Mutating a nanobody against PqqD

The target is the pyrroloquinoline quinone biosynthesis peptide chaperone PqqD from Cyanophyceae.

Target sequence: MIEEERVYYLDNLGFASGVRLHWSTARQQHWLLFPEGALFLNPTAVAILSICDGYRSFTAISQILSSQFCDVDINQVQNLLLQMLKRGLLINKTP

Starting nanobody, numbered sequentially along the chain: EVQLVESGGGLVQAGGSLRLSCAASGFTVGSNTVGWYRQAPGKQRVVVASISSAIGEFYSNSVKGRFTISRDNAKNTVYLQMNSLKPEDTAVYYCAKEETTTSGLRLSIFLYWGQGTQVTVSS

Predicted structure:
Amino acid sequence: MIEEERVYYLDNLGFASGVRLHWSTARQQHWLLFPEGALFLNPTAVAILSICDGYRSFTAISQILSSQFCDVDINQVQNLLLQMLKRGLLINKTP
Amino acid sequence: EVQLVESGGGLVQAGGSLRLSCAASGFTVGSNTVGWYRQAPGKQRVVVASISSAIGEFYSNSVKGRFTISRDNAKNTVYLQMNSLKPEDTAVYYCAKEETTTSGLRLSIFLYWGQGTQVTVSS
Repeated sequence: MIEEERVYYLDNLGFASGVRLHWSTARQQHWLLFPEGALFLNPTAVAILSICDGYRSFTAISQILSSQFCDVDINQVQNLLLQMLKRGLLINKTP
Repeated sequence: EVQLVESGGGLVQAGGSLRLSCAASGFTVGSNTVGWYRQAPGKQRVVVASISSAIGEFYSNSVKGRFTISRDNAKNTVYLQMNSLKPEDTAVYYCAKEETTTSGLRLSIFLYWGQGTQVTVSS
């Protein structure tokens, strides 16, 4: 049932060095490339990642998304941020 | 009770194609993260591809461009279309549900596994 439990911190997230969003004209989709593989992003994921500037709390991220979109699922936002942290694509940029 | 049942494995020649199915119960695939993993003999189980309602699709380097993960929400089923198969793809393939729980700023990840389906690619 449980394979692994890890603790992650969701504040001050930004892209790891050298990680950036790319656009694929062929797929009409944003994507990230990293050593383990490729991640093809839906539009909601792009919106969330675009506001991860290294200086925002999770509460601030949630408030921004709720002001821009009608039906924000906070659990899915947390899920996305967790997946990015697990892959090392986002890191905590705190001093 | 979360259950995942894989099917569609078998013997196929190199260059061929195979489609795996993962029938899910106890949760909805459309609102969760479901992935395909594989374990070759004597190796650790590794992720191949995953599909997440929150993110999109992940593919490992070894399969990107050849494998496609998809889902059918009406059938509550996740698929792995495997094209251009190589002998190195020989493994037991497992479907898994990734569950995230939150307590404050603490995030926990759990995996629920199916029983696996054997894929054998002959040269």

All structures and binding effects here are computed predictions, and none was measured in an experiment.

The starting nanobody is our first incumbent, the design to beat. Its T102, in the CDR3 loop, hydrogen-bonds to the target's Q78. Does the T102D variant hold on more tightly? Seemingly not; its predicted grip loosens sharply. The variant has no reliable modelled position on the target, so its contacts are unknown. Aspartate may be a poor substitute because it adds a charge and cannot donate a hydrogen bond as threonine's hydroxyl can.

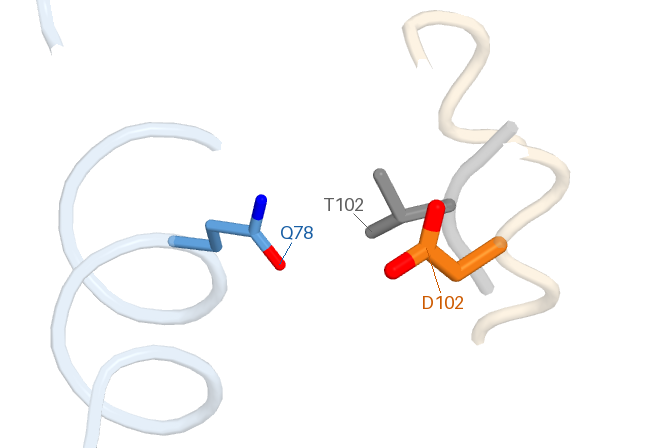
T102D beside the target's Q78, with the old side chain in gray, the new one in orange and the target residue in blue. Throughout, dashed lines are the polar contacts of just the one model drawn; only those that persist from model to model count as bonds in the text.

In CDR2, the binder's I55 rests against the target's L39, L80 and Q83 and shares a backbone hydrogen bond with N42. In what direction, if any, would I55R move binding? Steeply downward, according to the prediction. No dependable complex emerges, plausibly because a long, charged arginine is ill suited to a hydrophobic spot lined with leucines.

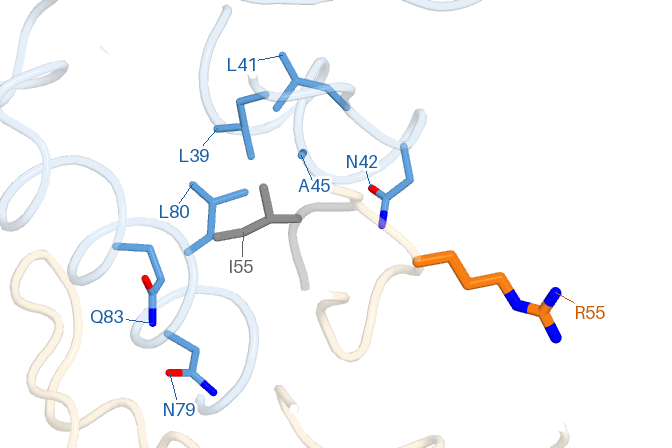
I55R laid onto the incumbent's pose, among target residues including L39, N42, L80 and Q83.

The binder's E57, also in CDR2, forms a salt bridge with the target's R27 and a backbone hydrogen bond with F40. Does E57S disrupt association? Yes, predicted association is badly disrupted, and the variant's placement is uncertain. A short, neutral serine cannot replace the charge pairing with R27, which may explain the loss.

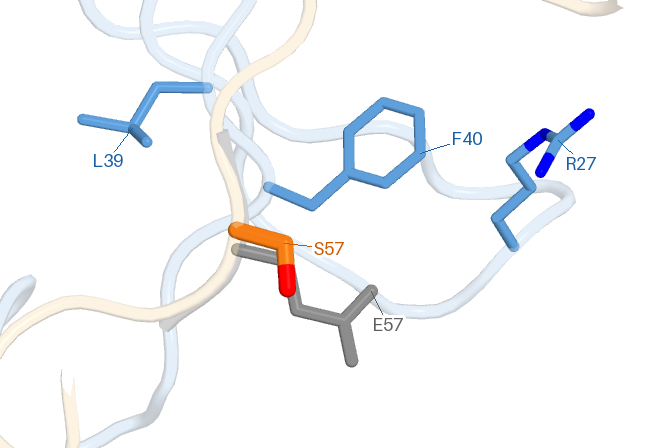
E57S with the target's R27, L39 and F40.

R106 in the binder's CDR3 makes a salt bridge with the target's E5 and leans on V7. Is R106V likely to hurt the interaction? Yes, it is predicted to hurt a great deal, leaving no trustworthy binding geometry. Valine could in principle offer hydrophobic contact to V7, but it has no charge for E5, and that is probably what matters.

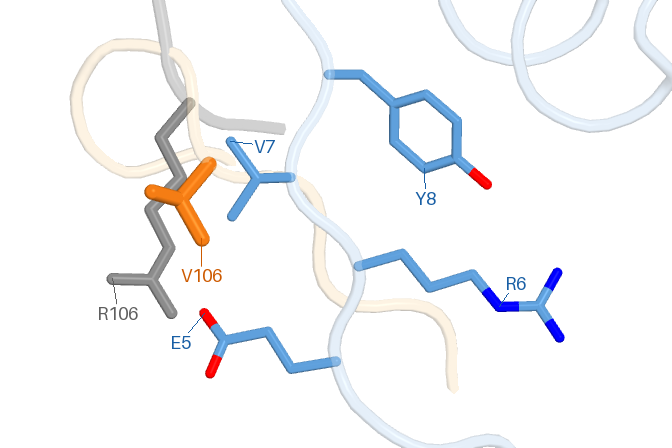
R106V alongside the target's E5, R6, V7 and Y8.

The binder's L111, further along CDR3, only grazes the target's M1, I2 and E3. Does the L111D variant bind better or worse than the incumbent? Far worse; predicted binding drops and no clear pose is found. Such light contacts do not readily explain so large an effect, though repulsion between the aspartate and E3 could contribute.

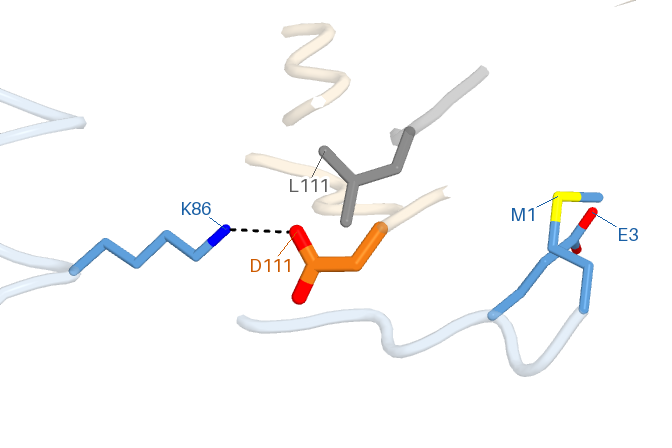
L111D with the target's M1, E3 and K86.

F58 in the binder's CDR2 lies against the target's F34, G37 and R87. Does F58N give a tighter hold? Seemingly not; the computed grip is much looser, and the variant cannot be placed with confidence. A small, polar asparagine presumably cannot cover the surface that the flat, nonpolar ring does.

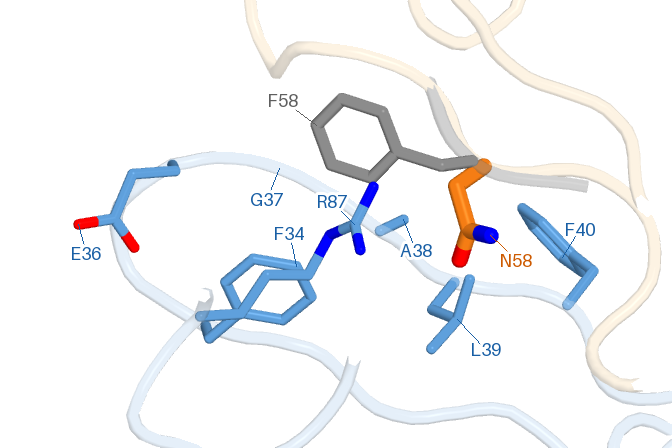
F58N superimposed on the incumbent's pose, near target residues including F34, G37 and R87.

The binder's I109, in CDR3, nestles against the target's L82 and K86. In what direction, if any, would I109T move binding? Upward, the prediction says, and this variant becomes the incumbent. T109 merely brushes K86, while the binder's F58 loses contact with the target's R87, and its Y112 with the target's M1. These contacts do not explain the gain, although a smaller, polar side chain may sit more comfortably beside a lysine.

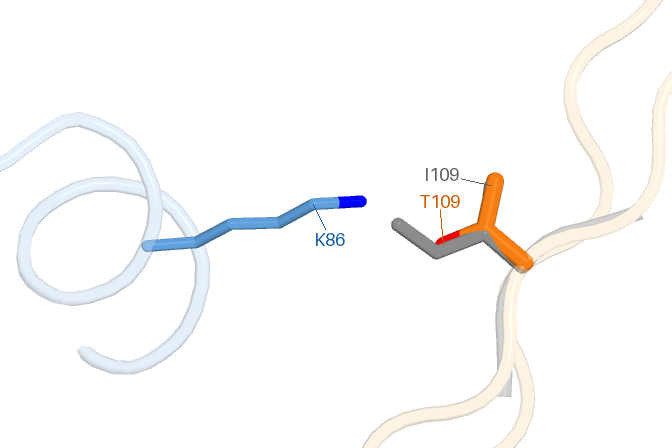
I109T next to the target's K86, with the earlier binder laid onto the new pose.

With T109 carried forward, the binder's R106 still forms its salt bridge with the target's E5. Does R106E disrupt association? Yes, severely in the prediction, which yields no credible arrangement of the two proteins. Reversing the charge likely turns attraction into repulsion along a stretch of the target that also includes E3 and E4.

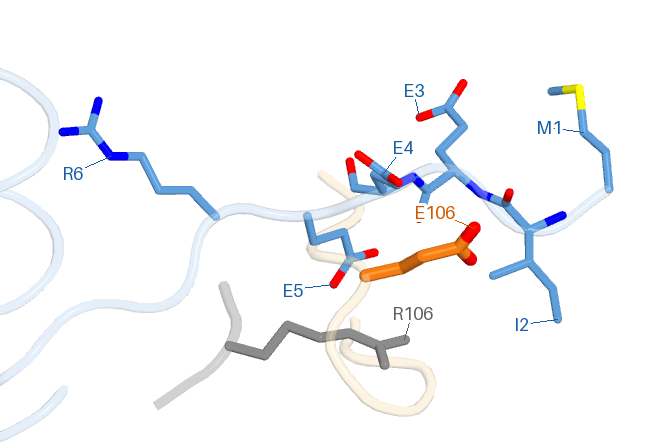
R106E laid onto the incumbent's pose, beside target residues M1 through R6.

The next trial puts proline in place of that same arginine, the partner of the target's E5. Is R106P likely to hurt the interaction? Yes, the predicted damage is large, and the bound pose is unresolved. Proline cannot form the salt bridge, and its ring may also restrict the shape of the loop.

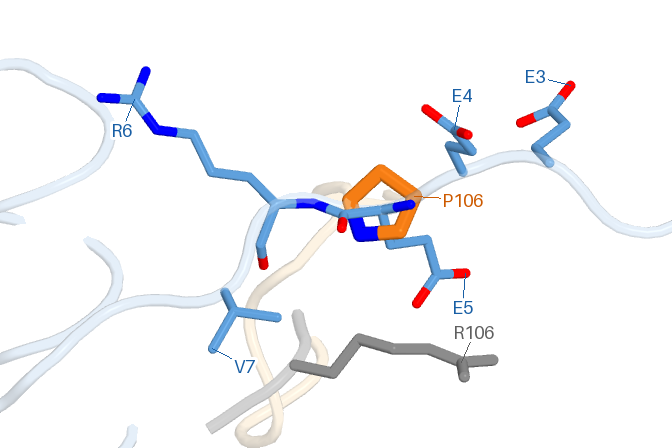
R106P superimposed on the incumbent's pose, beside target residues E3 through V7.

In the incumbent, S108 of CDR3 hydrogen-bonds to the target's E5. Would the S108D variant bind better or worse? Worse; predicted binding drops. The modelled aspartate sits close to E5, so a favorable hydrogen bond appears to give way to repulsion between like charges.

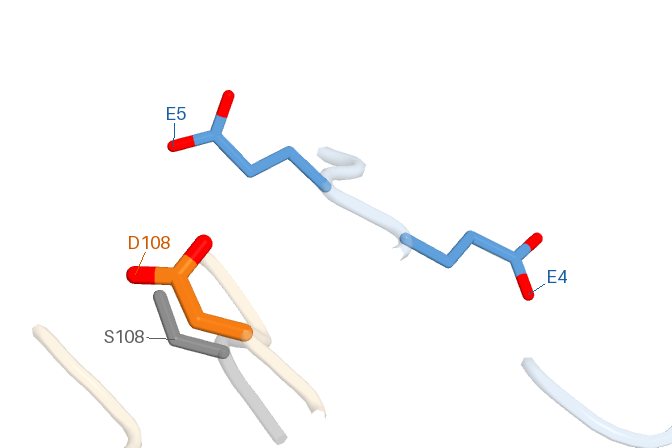
S108D with the target's E4 and E5.

Histidine is another possible replacement for the binder's R106, which pairs with the target's E5. Does the R106H variant hold on more tightly? Seemingly not; its predicted grip weakens greatly. H106 rests against the target's V7 but makes no salt bridge. Histidine is shorter than arginine and mostly uncharged at neutral pH, and contact with V7 apparently cannot compensate.

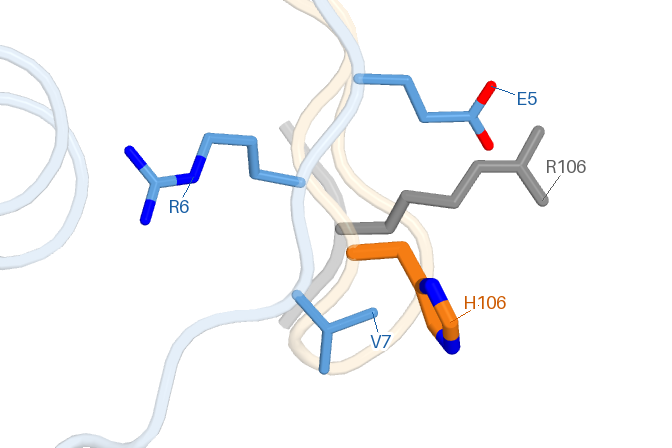
R106H with the target's E5, R6 and V7.

G56 in the binder's CDR2 makes only glancing contact with the target's F40 and N42. Which way, if any, would G56R move binding? A long way downward in the prediction, with no reliable pose to inspect. The glycine lies between I55 and E57, both bonded to the target's backbone, so a bulky side chain might crowd or distort that pairing.

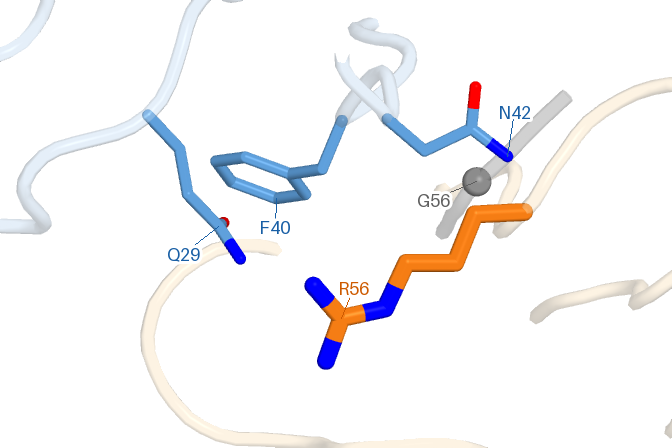
G56R with the target's Q29, F40 and N42.

The binder's Y59, in CDR2, shares a backbone hydrogen bond with the target's A38 and lies against F40. Does Y59H disrupt association? Yes, predicted association is weakened. H59 keeps the backbone bond but loses the contact with F40, suggesting that the larger tyrosine ring contributes something the backbone alone does not.

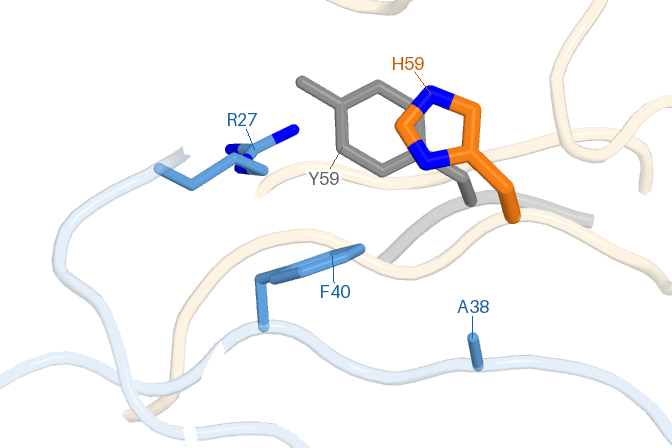
Y59H with the target's R27, A38 and F40.

In the incumbent, A54 of CDR2 only just reaches the target's N42, A45 and L80. Is A54L likely to hurt the interaction? No, it is predicted to help, and the mutation joins I109T in a new incumbent. L54 fits against the target's Q76, N79 and L80. Elsewhere, the binder's T102 gains contact with the target's N79, and its L107 with the target's Q83. Leucine probably fills space along this helix that alanine leaves empty.

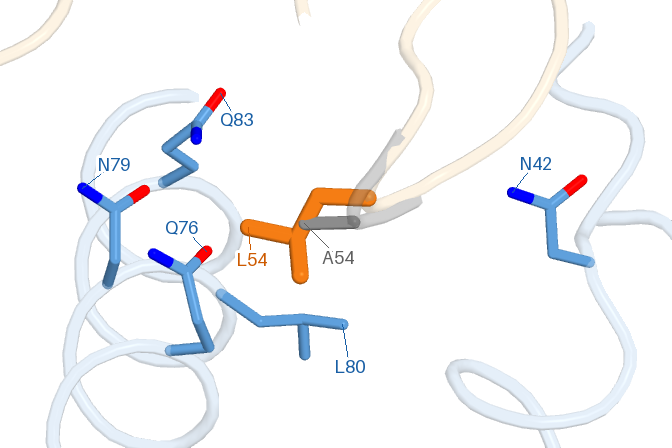
A54L with the target's N42, Q76, N79, L80 and Q83.

The binder's F58 now touches the target's F34, E36 and G37. Does the F58Y variant bind better or worse than the incumbent? Worse; computed binding falls. Y58 retains F34 and G37 but loses E36, which the binder's framework residue N61 picks up. The binder's L54 and L107 also lose touch with the target's Q76 and Q83, respectively. The added hydroxyl may shift the fit, and together with F58N this suggests a preference for a fully nonpolar ring.

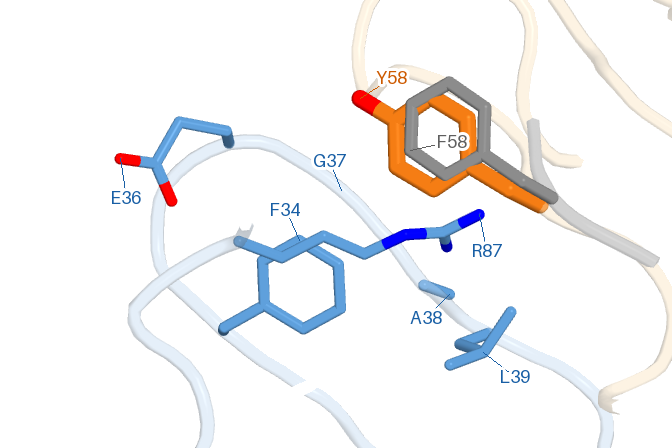
F58Y among target residues including F34, E36, G37 and R87.

In this incumbent, R106 lies along the target's E5 and V7 and keeps its salt bridge to E5. Does R106N tighten the hold? Seemingly not; the predicted grip slackens considerably. N106 only skims the target's E5, R6 and V7. The binder's T109 gains contact with the target's K86, but its T102, L105 and L107 lose the target's N79, Y9 and Q83, respectively. Without arginine's reach and charge, the loop seems to sit less snugly.

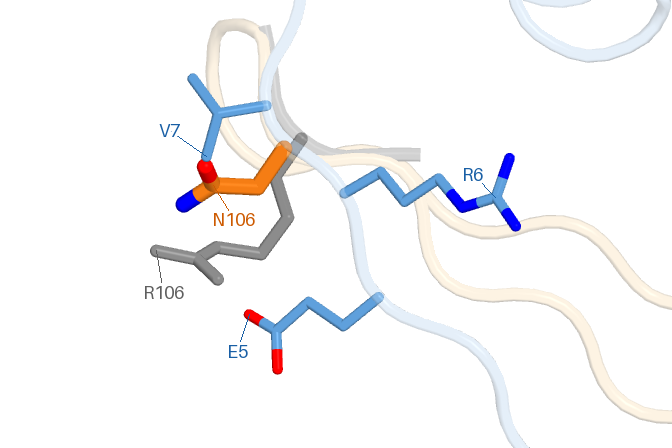
R106N beside the target's E5, R6 and V7.

Tryptophan offers a large aromatic side chain in place of the binder's R106, which touches the target's V7 and pairs with E5. In what direction, if any, would R106W move binding? Sharply downward, by the prediction, and no convincing complex is found. Bulk apparently cannot stand in for the salt bridge, in keeping with the other mutations here.

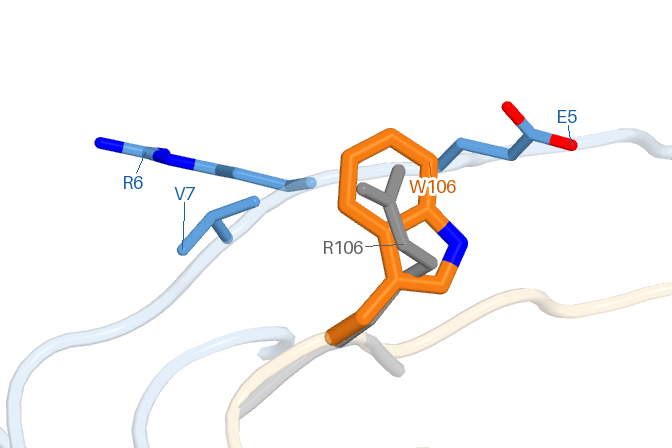
R106W alongside the target's E5, R6 and V7.

The best design overall carries I109T and A54L. It is predicted to bind far better than the starting nanobody, though confidence in its modelled interface is only moderate.

Its sequence: EVQLVESGGGLVQAGGSLRLSCAASGFTVGSNTVGWYRQAPGKQRVVVASISSLIGEFYSNSVKGRFTISRDNAKNTVYLQMNSLKPEDTAVYYCAKEETTTSGLRLSTFLYWGQGTQVTVSS

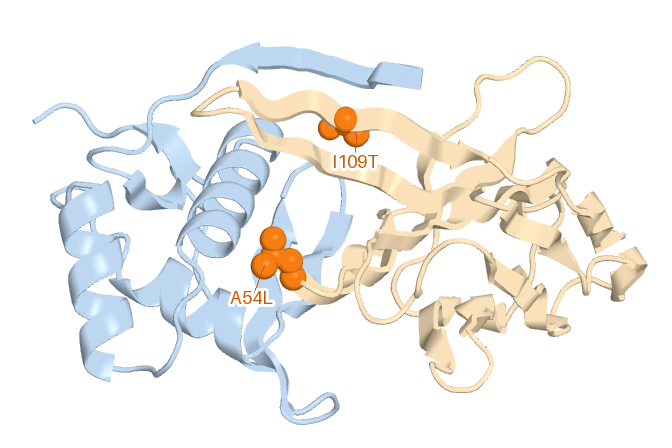
The whole final complex, with the target in pale blue, the binder in pale orange and the side chains introduced by A54L and I109T as orange spheres.

The predictions favor a binder that pairs with PqqD's backbone through both CDR2 and CDR3. In the final model, the binder's I55, E57, Y59 and neighboring N61 hydrogen-bond along the target segment from P35 to N42, while its L105, L107, T109 and L111 do so between the target's M1 and Y8. Both loops also lean on the target helix spanning Q76 to R87.

In CDR2, the favored side chains are leucine at 54 and isoleucine at 55, giving hydrophobic contact around the target's L80, followed by glycine at 56 and an acidic residue at 57 for the target's R27. Phenylalanine at 58 and tyrosine at 59 supply rings for the target's F34 and F40. In CDR3, the clearest preference is for a long, positively charged arginine at 106 facing the target's E5, since every replacement tried fares far worse. Neutral, hydroxyl-bearing residues suit 102 and 108, and threonine is preferred to isoleucine at 109, for reasons the contacts leave open.

The predictions argue against arginine at binder positions 55 and 56, and against smaller or more polar replacements for the rings at 58 and 59. They also disfavor new negative charge at 102, 106, 108 and 111, the last three of which face the target's glutamate-rich N-terminus.